# Fitting a minibinder to a greasy, basic helix of WaaY

This site on the bacterial protein WaaY posed a mixed chemical problem: a helical face of aromatic and aliphatic side chains, fringed with lysines and arginines. A partner had to cover the greasy patch while accommodating the charges beside it. All structures and outcomes here came from a structural model and remain unverified predictions.

Target sequence: MLIEYVEGVELNDMPIIPENVKAEIKASMEKLHALNMLSGDPHRGNFIVSKDGVRIIDLSGKSCTAERKARDRLAMERHLGIANEIKDYGYYSVIYRTKLRKFIKKLKAKRKPHQSKRNQHGFIS

Starting binder: SLPLAELRRILYTLRRIYRRARRELAALRSGGAPDDADDADDEDDDDDDDDSNDSDAGDYQALAALLRELARILRPMSRHLQPQ

In silico complex, binder last:
């Protein structure tokens, strides 16, 4: 089949991801991170599945930090259903930054709609 | 393990957003509006999960609980950052 040669099949073309493919995706990301490289955006369109394994394309040029590795793993969980099992300080940083930001967003939403200090005729001093 | 500089940056970032959250809560209670300058160290996050906000009353208590959990997780990290 044409889709099984060098280019493989984009994950977008697999509505159901088999468990063996999920394991290969996870292993590929772990290998990428061990080389201090990042996906940056691990959506289905950035994974090519072939008989030779899973290839991750469109890699990030950002410096590789524990937080960015954790963002990759968490994005895979959201988009692909592949659970993150590595809970290092980078992971906790991302988790708690996200929770705090959501909390701030919620607090802002509880203020009066359209409300700001500038409701006093657009002058604040 | 993480380099010390990365640990220090993580703690600084979390403390800064925690202080922002406390300012937002205080402003809500007093009816004022907080200054929302200085969000510059949040990289563009597209993490708007559509989980509904399911907070209880007592938003201050929820924030305090969240920060206590964070402190328990980051306590070993903080000990490595203590100067002699």
């Amino acid at each position: 089949m044409l889709i099984e040669y060098v280019e493989g099949v984009e994950l977008n073309d697999m509505p159901i991801i088999p468990e063996n493919v999920k394991a290969e995706i996870k292993a590929s990301m772990e290998k990428l991170h061990a080389l201090n490289m990042l996906s940056g955006d691990p959506h289905r369109g950035n994974f090519i599945v072939s008989k030779d394994g899973v290839r991750i394309i469109d890699l990030s040029g950002k410096s590789c930090t524990a937080e960015r590795k954790a963002r990759d793993r968490l994005a895979m969980e959201r988009h692909l259903g592949i659970a993150n099992e590595i809970k290092d300080y980078g992971y906790y940083s991302v988790i708690y930054r996200t929770k705090l930001r959501k909390f701030i967003k919620k607090l802002k939403a509880k203020r009066k709609p359209h409300q700001s200090k500038r409701n006093q005729h657009g002058f604040i001093s | 393990s993480l380099p010390l500089a990365e640990l220090r940056r993580i703690l600084y970032t979390l403390r800064r957003i925690y202080r922002r959250a406390r300012r937002e809560l205080a402003a809500l209670r007093s009816g004022g509006a907080p200054d929302d300058a200085d969000d510059a160290d949040d990289e563009d996050d597209d993490d708007d999960d559509d989980d509904s906000n399911d907070s209880d009353a007592g938003d201050y208590q929820a924030l305090a609980a969240l920060l206590r959990e964070l402190a328990r997780i980051l306590r070993p990290m903080s000990r490595h950052l203590q100067p002699q």

The 84-residue binder laid two helices against the site, joined by a long acidic loop. Each step mutated the template, the best design up to then.

## The hydrophobic face and its rim

Step 1 combined I17W, A62L, L63I and L66F, and ranked far lower. Binder Ile17 had nestled against target Leu100, Arg101 and Ile104, while the second-helix positions faced Tyr96, Lys99 and Phe103. The added bulk may have crowded this face, but the variant had no reliable pose to inspect.

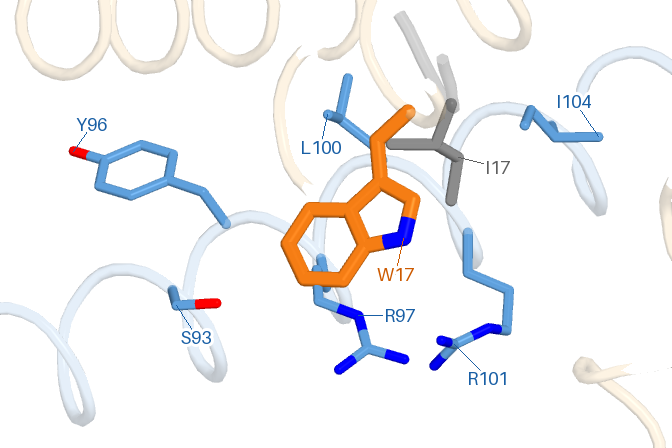
I17W overlaid on the earlier pose near target Leu100, Arg101 and Ile104, with the old side chain gray, the new one orange and target residues blue. These views use one predicted model apiece and draw its polar contacts as dashes; the text counts only contacts that most of the models share.

E6Q, L25V, L28S and D59E, in step 2, were predicted to diminish binding sharply. Binder Glu6 had hydrogen-bonded to the backbone of target Ala66, the leucines had covered Leu107, Lys110 and Arg111, and binder Asp59 had paired with Lys106 and Lys110. No convincing placement emerged, leaving the cause unresolved.

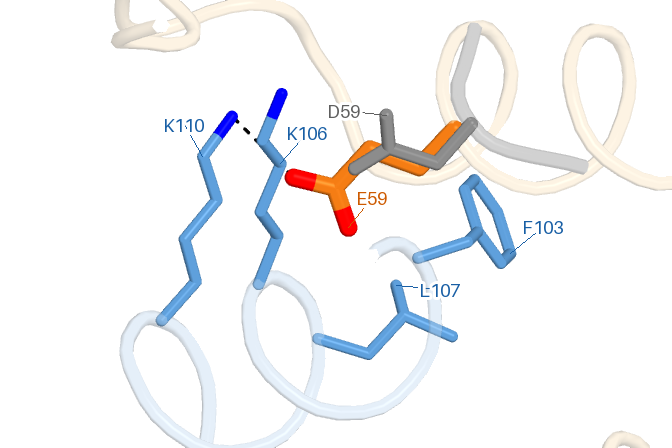
D59E beside target Phe103, Lys106, Leu107 and Lys110.

Step 3, D49G with L70M, ranked higher and became the template. Binder Leu70 had rested on target Tyr96, and the longer, flexible methionine reached Leu100 too. Asp49, in the binder's loop, had only grazed the target, and glycine made no lasting contact. Fuller hydrophobic coverage was a plausible explanation, though neither mutation was tested alone.

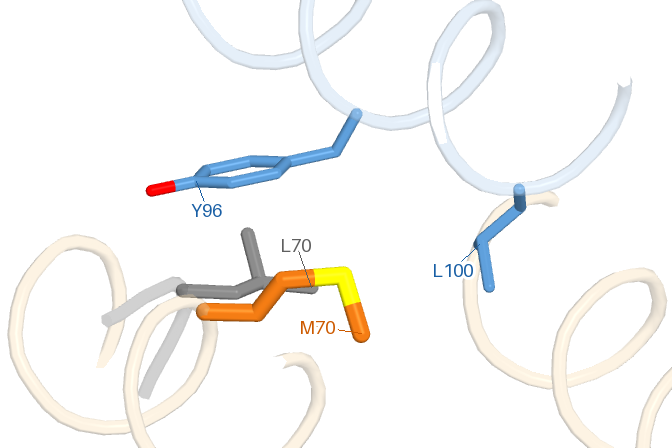
L70M with target Tyr96 and Leu100.

T13R and I17T together ranked lower in step 4. Binder Arg13 formed a salt bridge to target Glu67 that threonine had lacked. Binder Thr17 still met Leu100 and added Arg97, but put a hydroxyl against a greasy surface, perhaps outweighing the new ion pair.

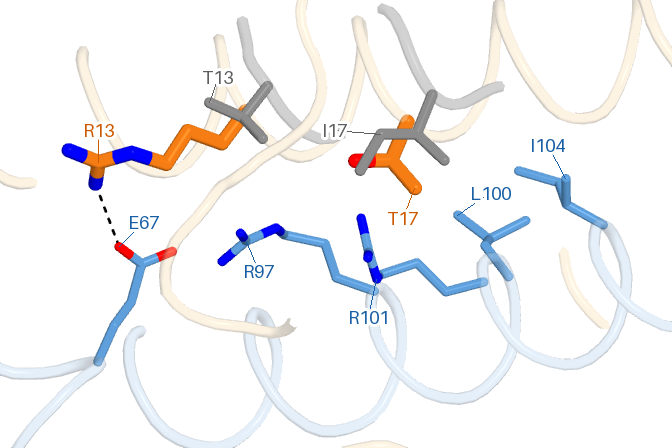
I17T and T13R among target Glu67, Arg97, Leu100 and Ile104.

## The tyrosines and the flanking charges

Step 5 introduced A40V, E69A and H80Q, with essentially no change in rank, so the template stayed. Binder Ala69 still touched target Tyr96 but gave up the glutamate's hydrogen bond. Binder Val40 picked up Arg101, and Gln80 brushed Tyr89. Either that bond mattered little or gains elsewhere offset it.

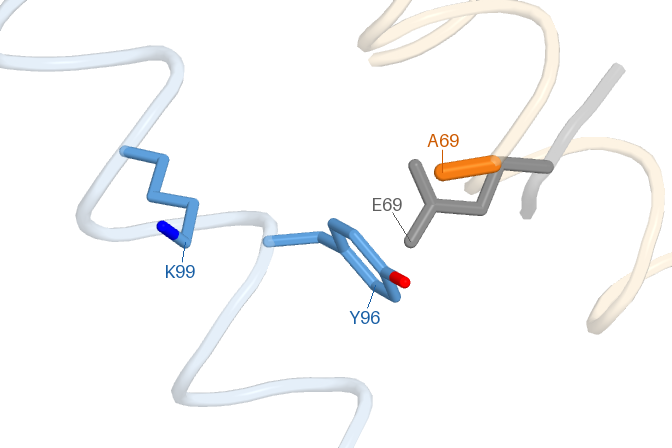
E69A near target Tyr96 and Lys99.

With L2F, D46E, D59F and L74T, step 6 ranked far lower. Binder Phe2 added target Ala66 to its Tyr89 contact, while Glu46 and Thr74 held nothing steadily. The pose shifted, and binder Phe59 lost the aspartate's lysine bridges and its contacts with Phe103 and Leu107. Binder Leu63 also left Phe103, suggesting that this end of the second helix had come loose.

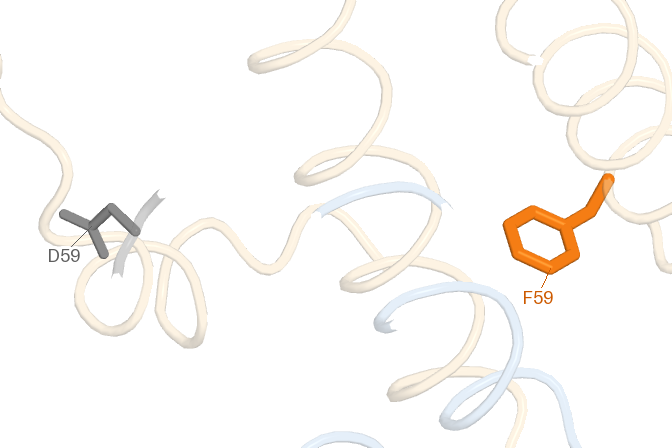
D59F, with the old binder overlaid on the new pose and no target residue close enough to draw.

Step 7 paired R20I with S55T and was predicted to diminish binding. Isoleucine kept binder Arg20's contact with target Ile104 and removed a positive charge near Lys108, while binder Thr55 skimmed Lys106. Binder Ile10 lost Tyr89, but the contacts offered no clear explanation.

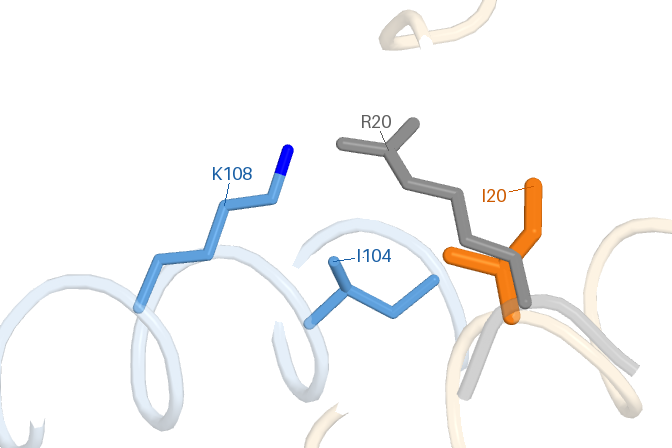
R20I beside target Ile104 and Lys108.

L7H, Y18I, E24K and I73E ranked much lower in step 8, yielding no dependable pose. Binder Leu7 and Ile73 had covered target Tyr89, Tyr92 and Tyr96, Tyr18 had grazed Leu100, and Glu24 had bridged to Arg111. Polar groups on the tyrosines and a lysine facing basic residues were both plausible liabilities.

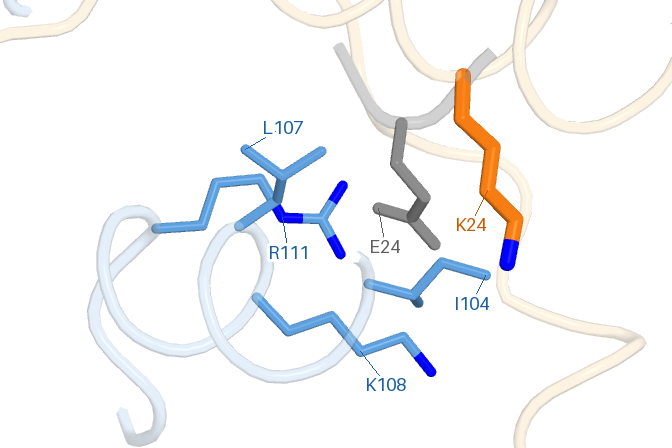
E24K overlaid on the earlier pose near target Leu107, Lys108 and Arg111.

## Along the central target helix

Step 9 brought L14M, A21G, D39P and L63V, and ranked lower. Binder Met14 traded target Tyr96 for Ser93 while keeping Arg97, and Gly21 gave up alanine's snug fit against Phe103 and Ile104. Binder Pro39 lost a glancing contact with Lys108, and the shorter Val63 still met Phe103. The pose shifted, with no single mutation clearly responsible.

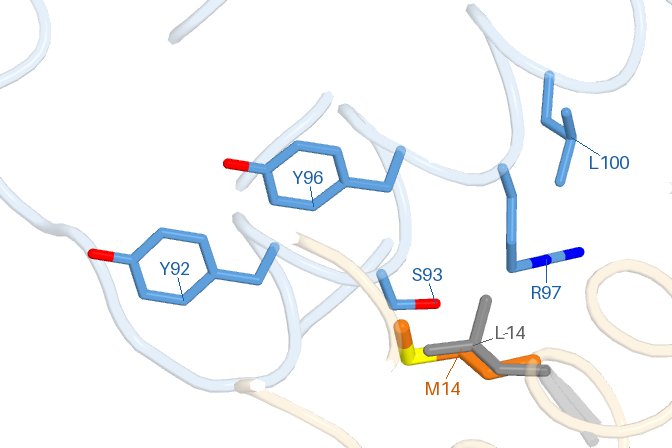
L14M among target Ser93, Tyr96 and Arg97.

In step 10, P34L, N53L and D59F were predicted to diminish binding greatly. Binder Pro34 had leaned on target Arg111 and Asn53 had brushed Lys106, while Asp59 again surrendered its charge. The binder could not be placed with confidence, but three greasy replacements seemed ill suited to this basic rim.

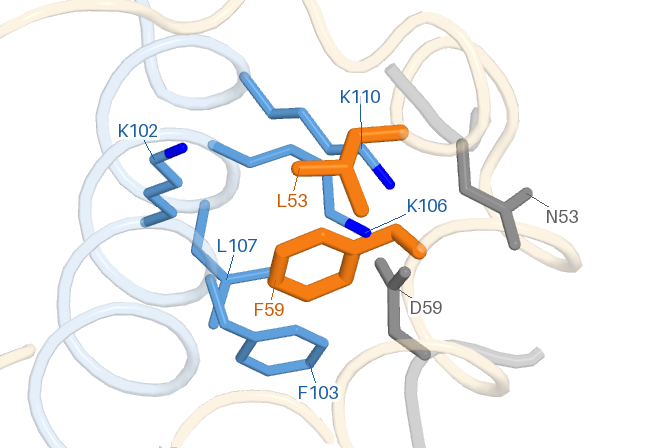
D59F and N53L overlaid on the earlier pose near target Phe103, Lys106 and Lys110.

Step 11 combined L14M and A21G with E69D and I73V; it ranked higher, and all four were carried forward. Met14 and Gly21 behaved as in step 9. Binder Asp69 still touched target Tyr96 without the hydrogen bond, and Val73 added Tyr89 to Tyr92 and Tyr96. Smaller side chains may have let the helices settle differently, as binder Ala62 now met Phe103. The contrast with step 9 pointed to the accompanying mutations, without singling one out.

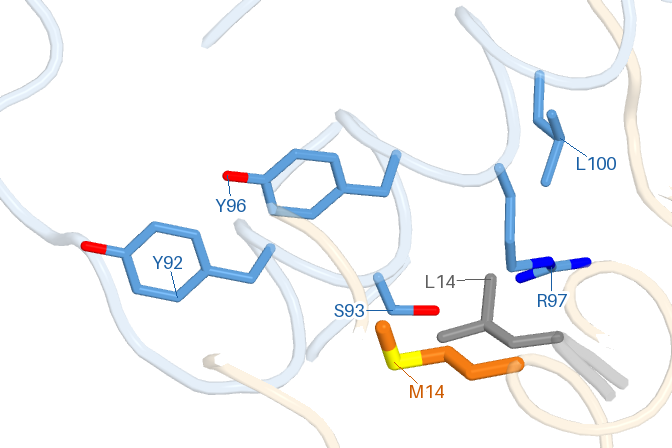
L14M with target Tyr92, Ser93, Tyr96 and Arg97.

The pairing of I17T and D59F ranked lower in step 12. Binder Thr17 kept target Leu100 but lost isoleucine's contacts with Arg97 and Arg101. Binder Phe59 did lie against Phe103 and Lys110, yet could form no salt bridges. Both mutations had now appeared only in lower-ranked designs, though never alone.

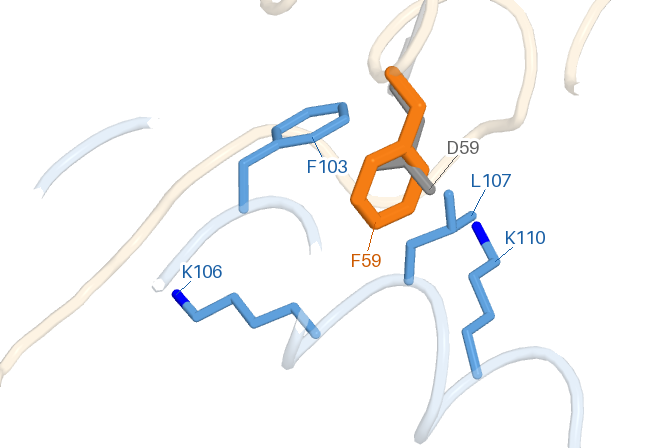
D59F beside target Phe103, Lys106, Leu107 and Lys110.

Step 13, the reversion G49D plus L63M, was predicted to diminish binding. Binder Met63 met target Phe103 as leucine had, and Asp49 lost glycine's faint contact with Lys102. The cost may have lain elsewhere, since binder Met14 lost Arg97, Ile17 lost Arg101, and Asp39 lost its bridge to Lys108.

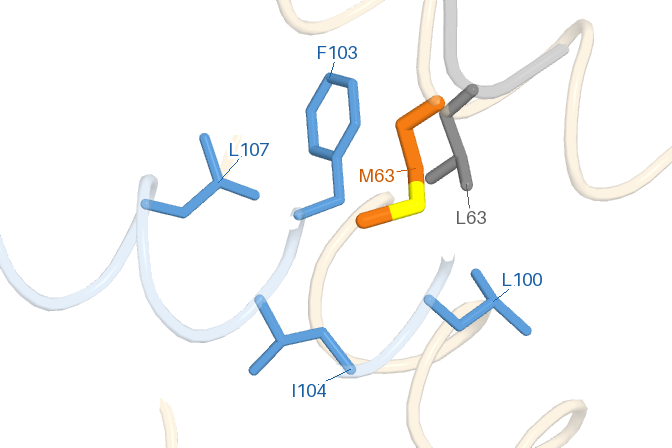
L63M near target Leu100, Phe103 and Leu107.

## The second helix and the edge of the site

E6P, D50N, S55T and L66Q left step 14 ranked far lower, without a trustworthy pose. Binder Leu66 had covered target Tyr96, Lys99 and Leu100, a largely greasy setting for glutamine. Proline could have disturbed the first helix and could not reproduce Glu6's hydrogen bond to Ala66. In the binder's loop, Asp50 had made a backbone hydrogen bond with Lys102, while Ser55 had no stable partner.

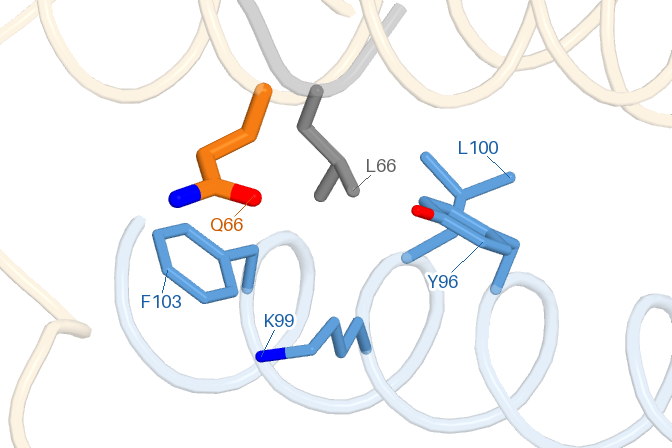
L66Q among target Tyr96, Lys99, Leu100 and Phe103.

Step 15 tried L66F with L67V and ranked about level with the template, which was retained. Binder Phe66 kept leucine's contacts and added target Phe103, whereas the shorter Val67 let go of Leu100. The two may have cancelled. A ring was apparently tolerable here, so L66F alone was unlikely to explain step 1.

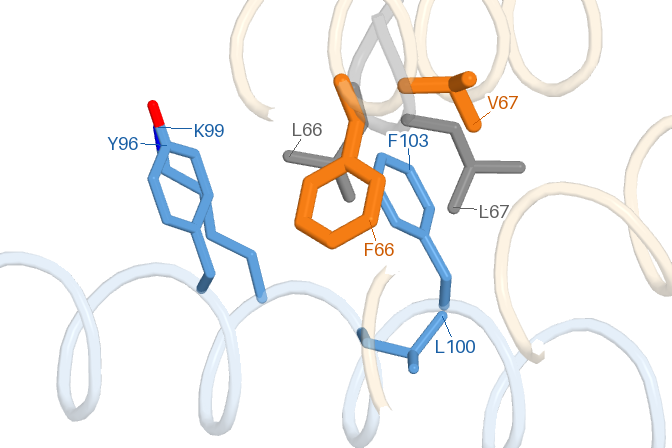
L66F and L67V with target Tyr96, Lys99, Leu100 and Phe103.

T13R, A40V and P76A, in step 16, were predicted to boost binding and were kept. Binder Arg13 replaced threonine's glancing contacts with a bridge to target Glu67, also lying against Arg97 despite their like charges. Val40 had no steady partner. Binder Ala76 settled onto Tyr89, which proline had only skimmed, and His80 joined it, perhaps because the helix became more regular. Arg13's presence here made I17T the likelier liability in step 4.

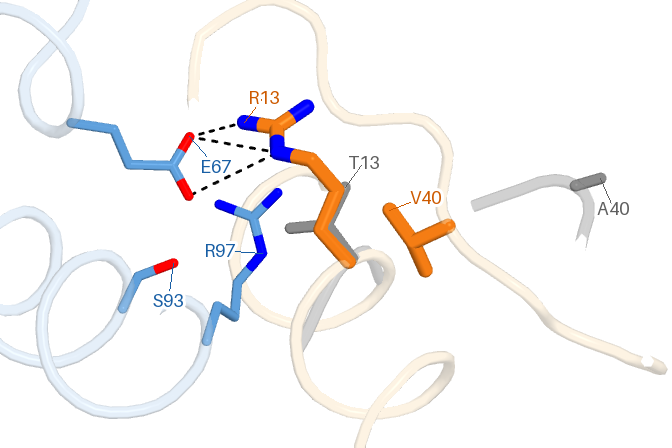
T13R and A40V, with target Glu67, Ser93 and Arg97.

## The whole interface

The design from step 16 was the best overall, ranking far higher than the start with a confidently predicted interface. It carried T13R, L14M, A21G, A40V, D49G, E69D, L70M, I73V and P76A.

Final binder: SLPLAELRRILYRMRRIYRRGRRELAALRSGGAPDDADDVDDEDDDDDGDDSNDSDAGDYQALAALLRDMARVLRAMSRHLQPQ

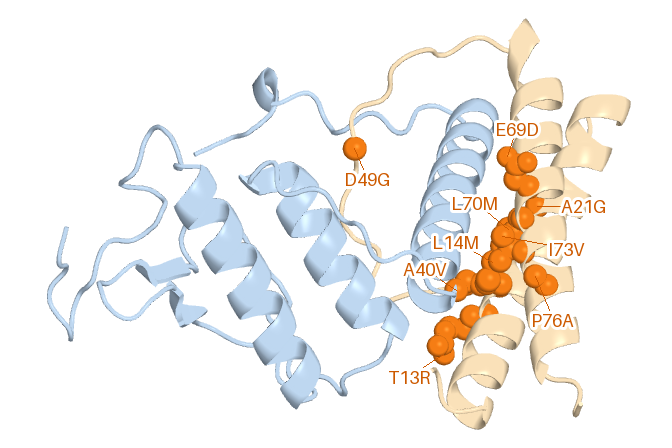
The final complex, with the target pale blue, the binder pale orange and side chains that differ from the start as orange spheres.

The predictions favored a continuous nonpolar surface over target Tyr89, Tyr92, Tyr96, Leu100 and Phe103. On the binder, that meant methionine at 14 and 70, isoleucine at 17, leucine at 7 and 63, leucine or possibly phenylalanine at 66, and compact side chains at 73 and 76. Around this core they favored complementary charge: binder Asp59 facing target Lys106 and Lys110, Glu24 facing Arg111, loop aspartates along the basic flank, and Arg13 reaching Glu67.

Since mutations always came in groups, the warnings applied to patterns more than to single residues. The predictions argued against polar side chains at binder positions 7, 17, 66 and 73, against enlarging several core residues at once, and against giving up the acids at 24 and 59.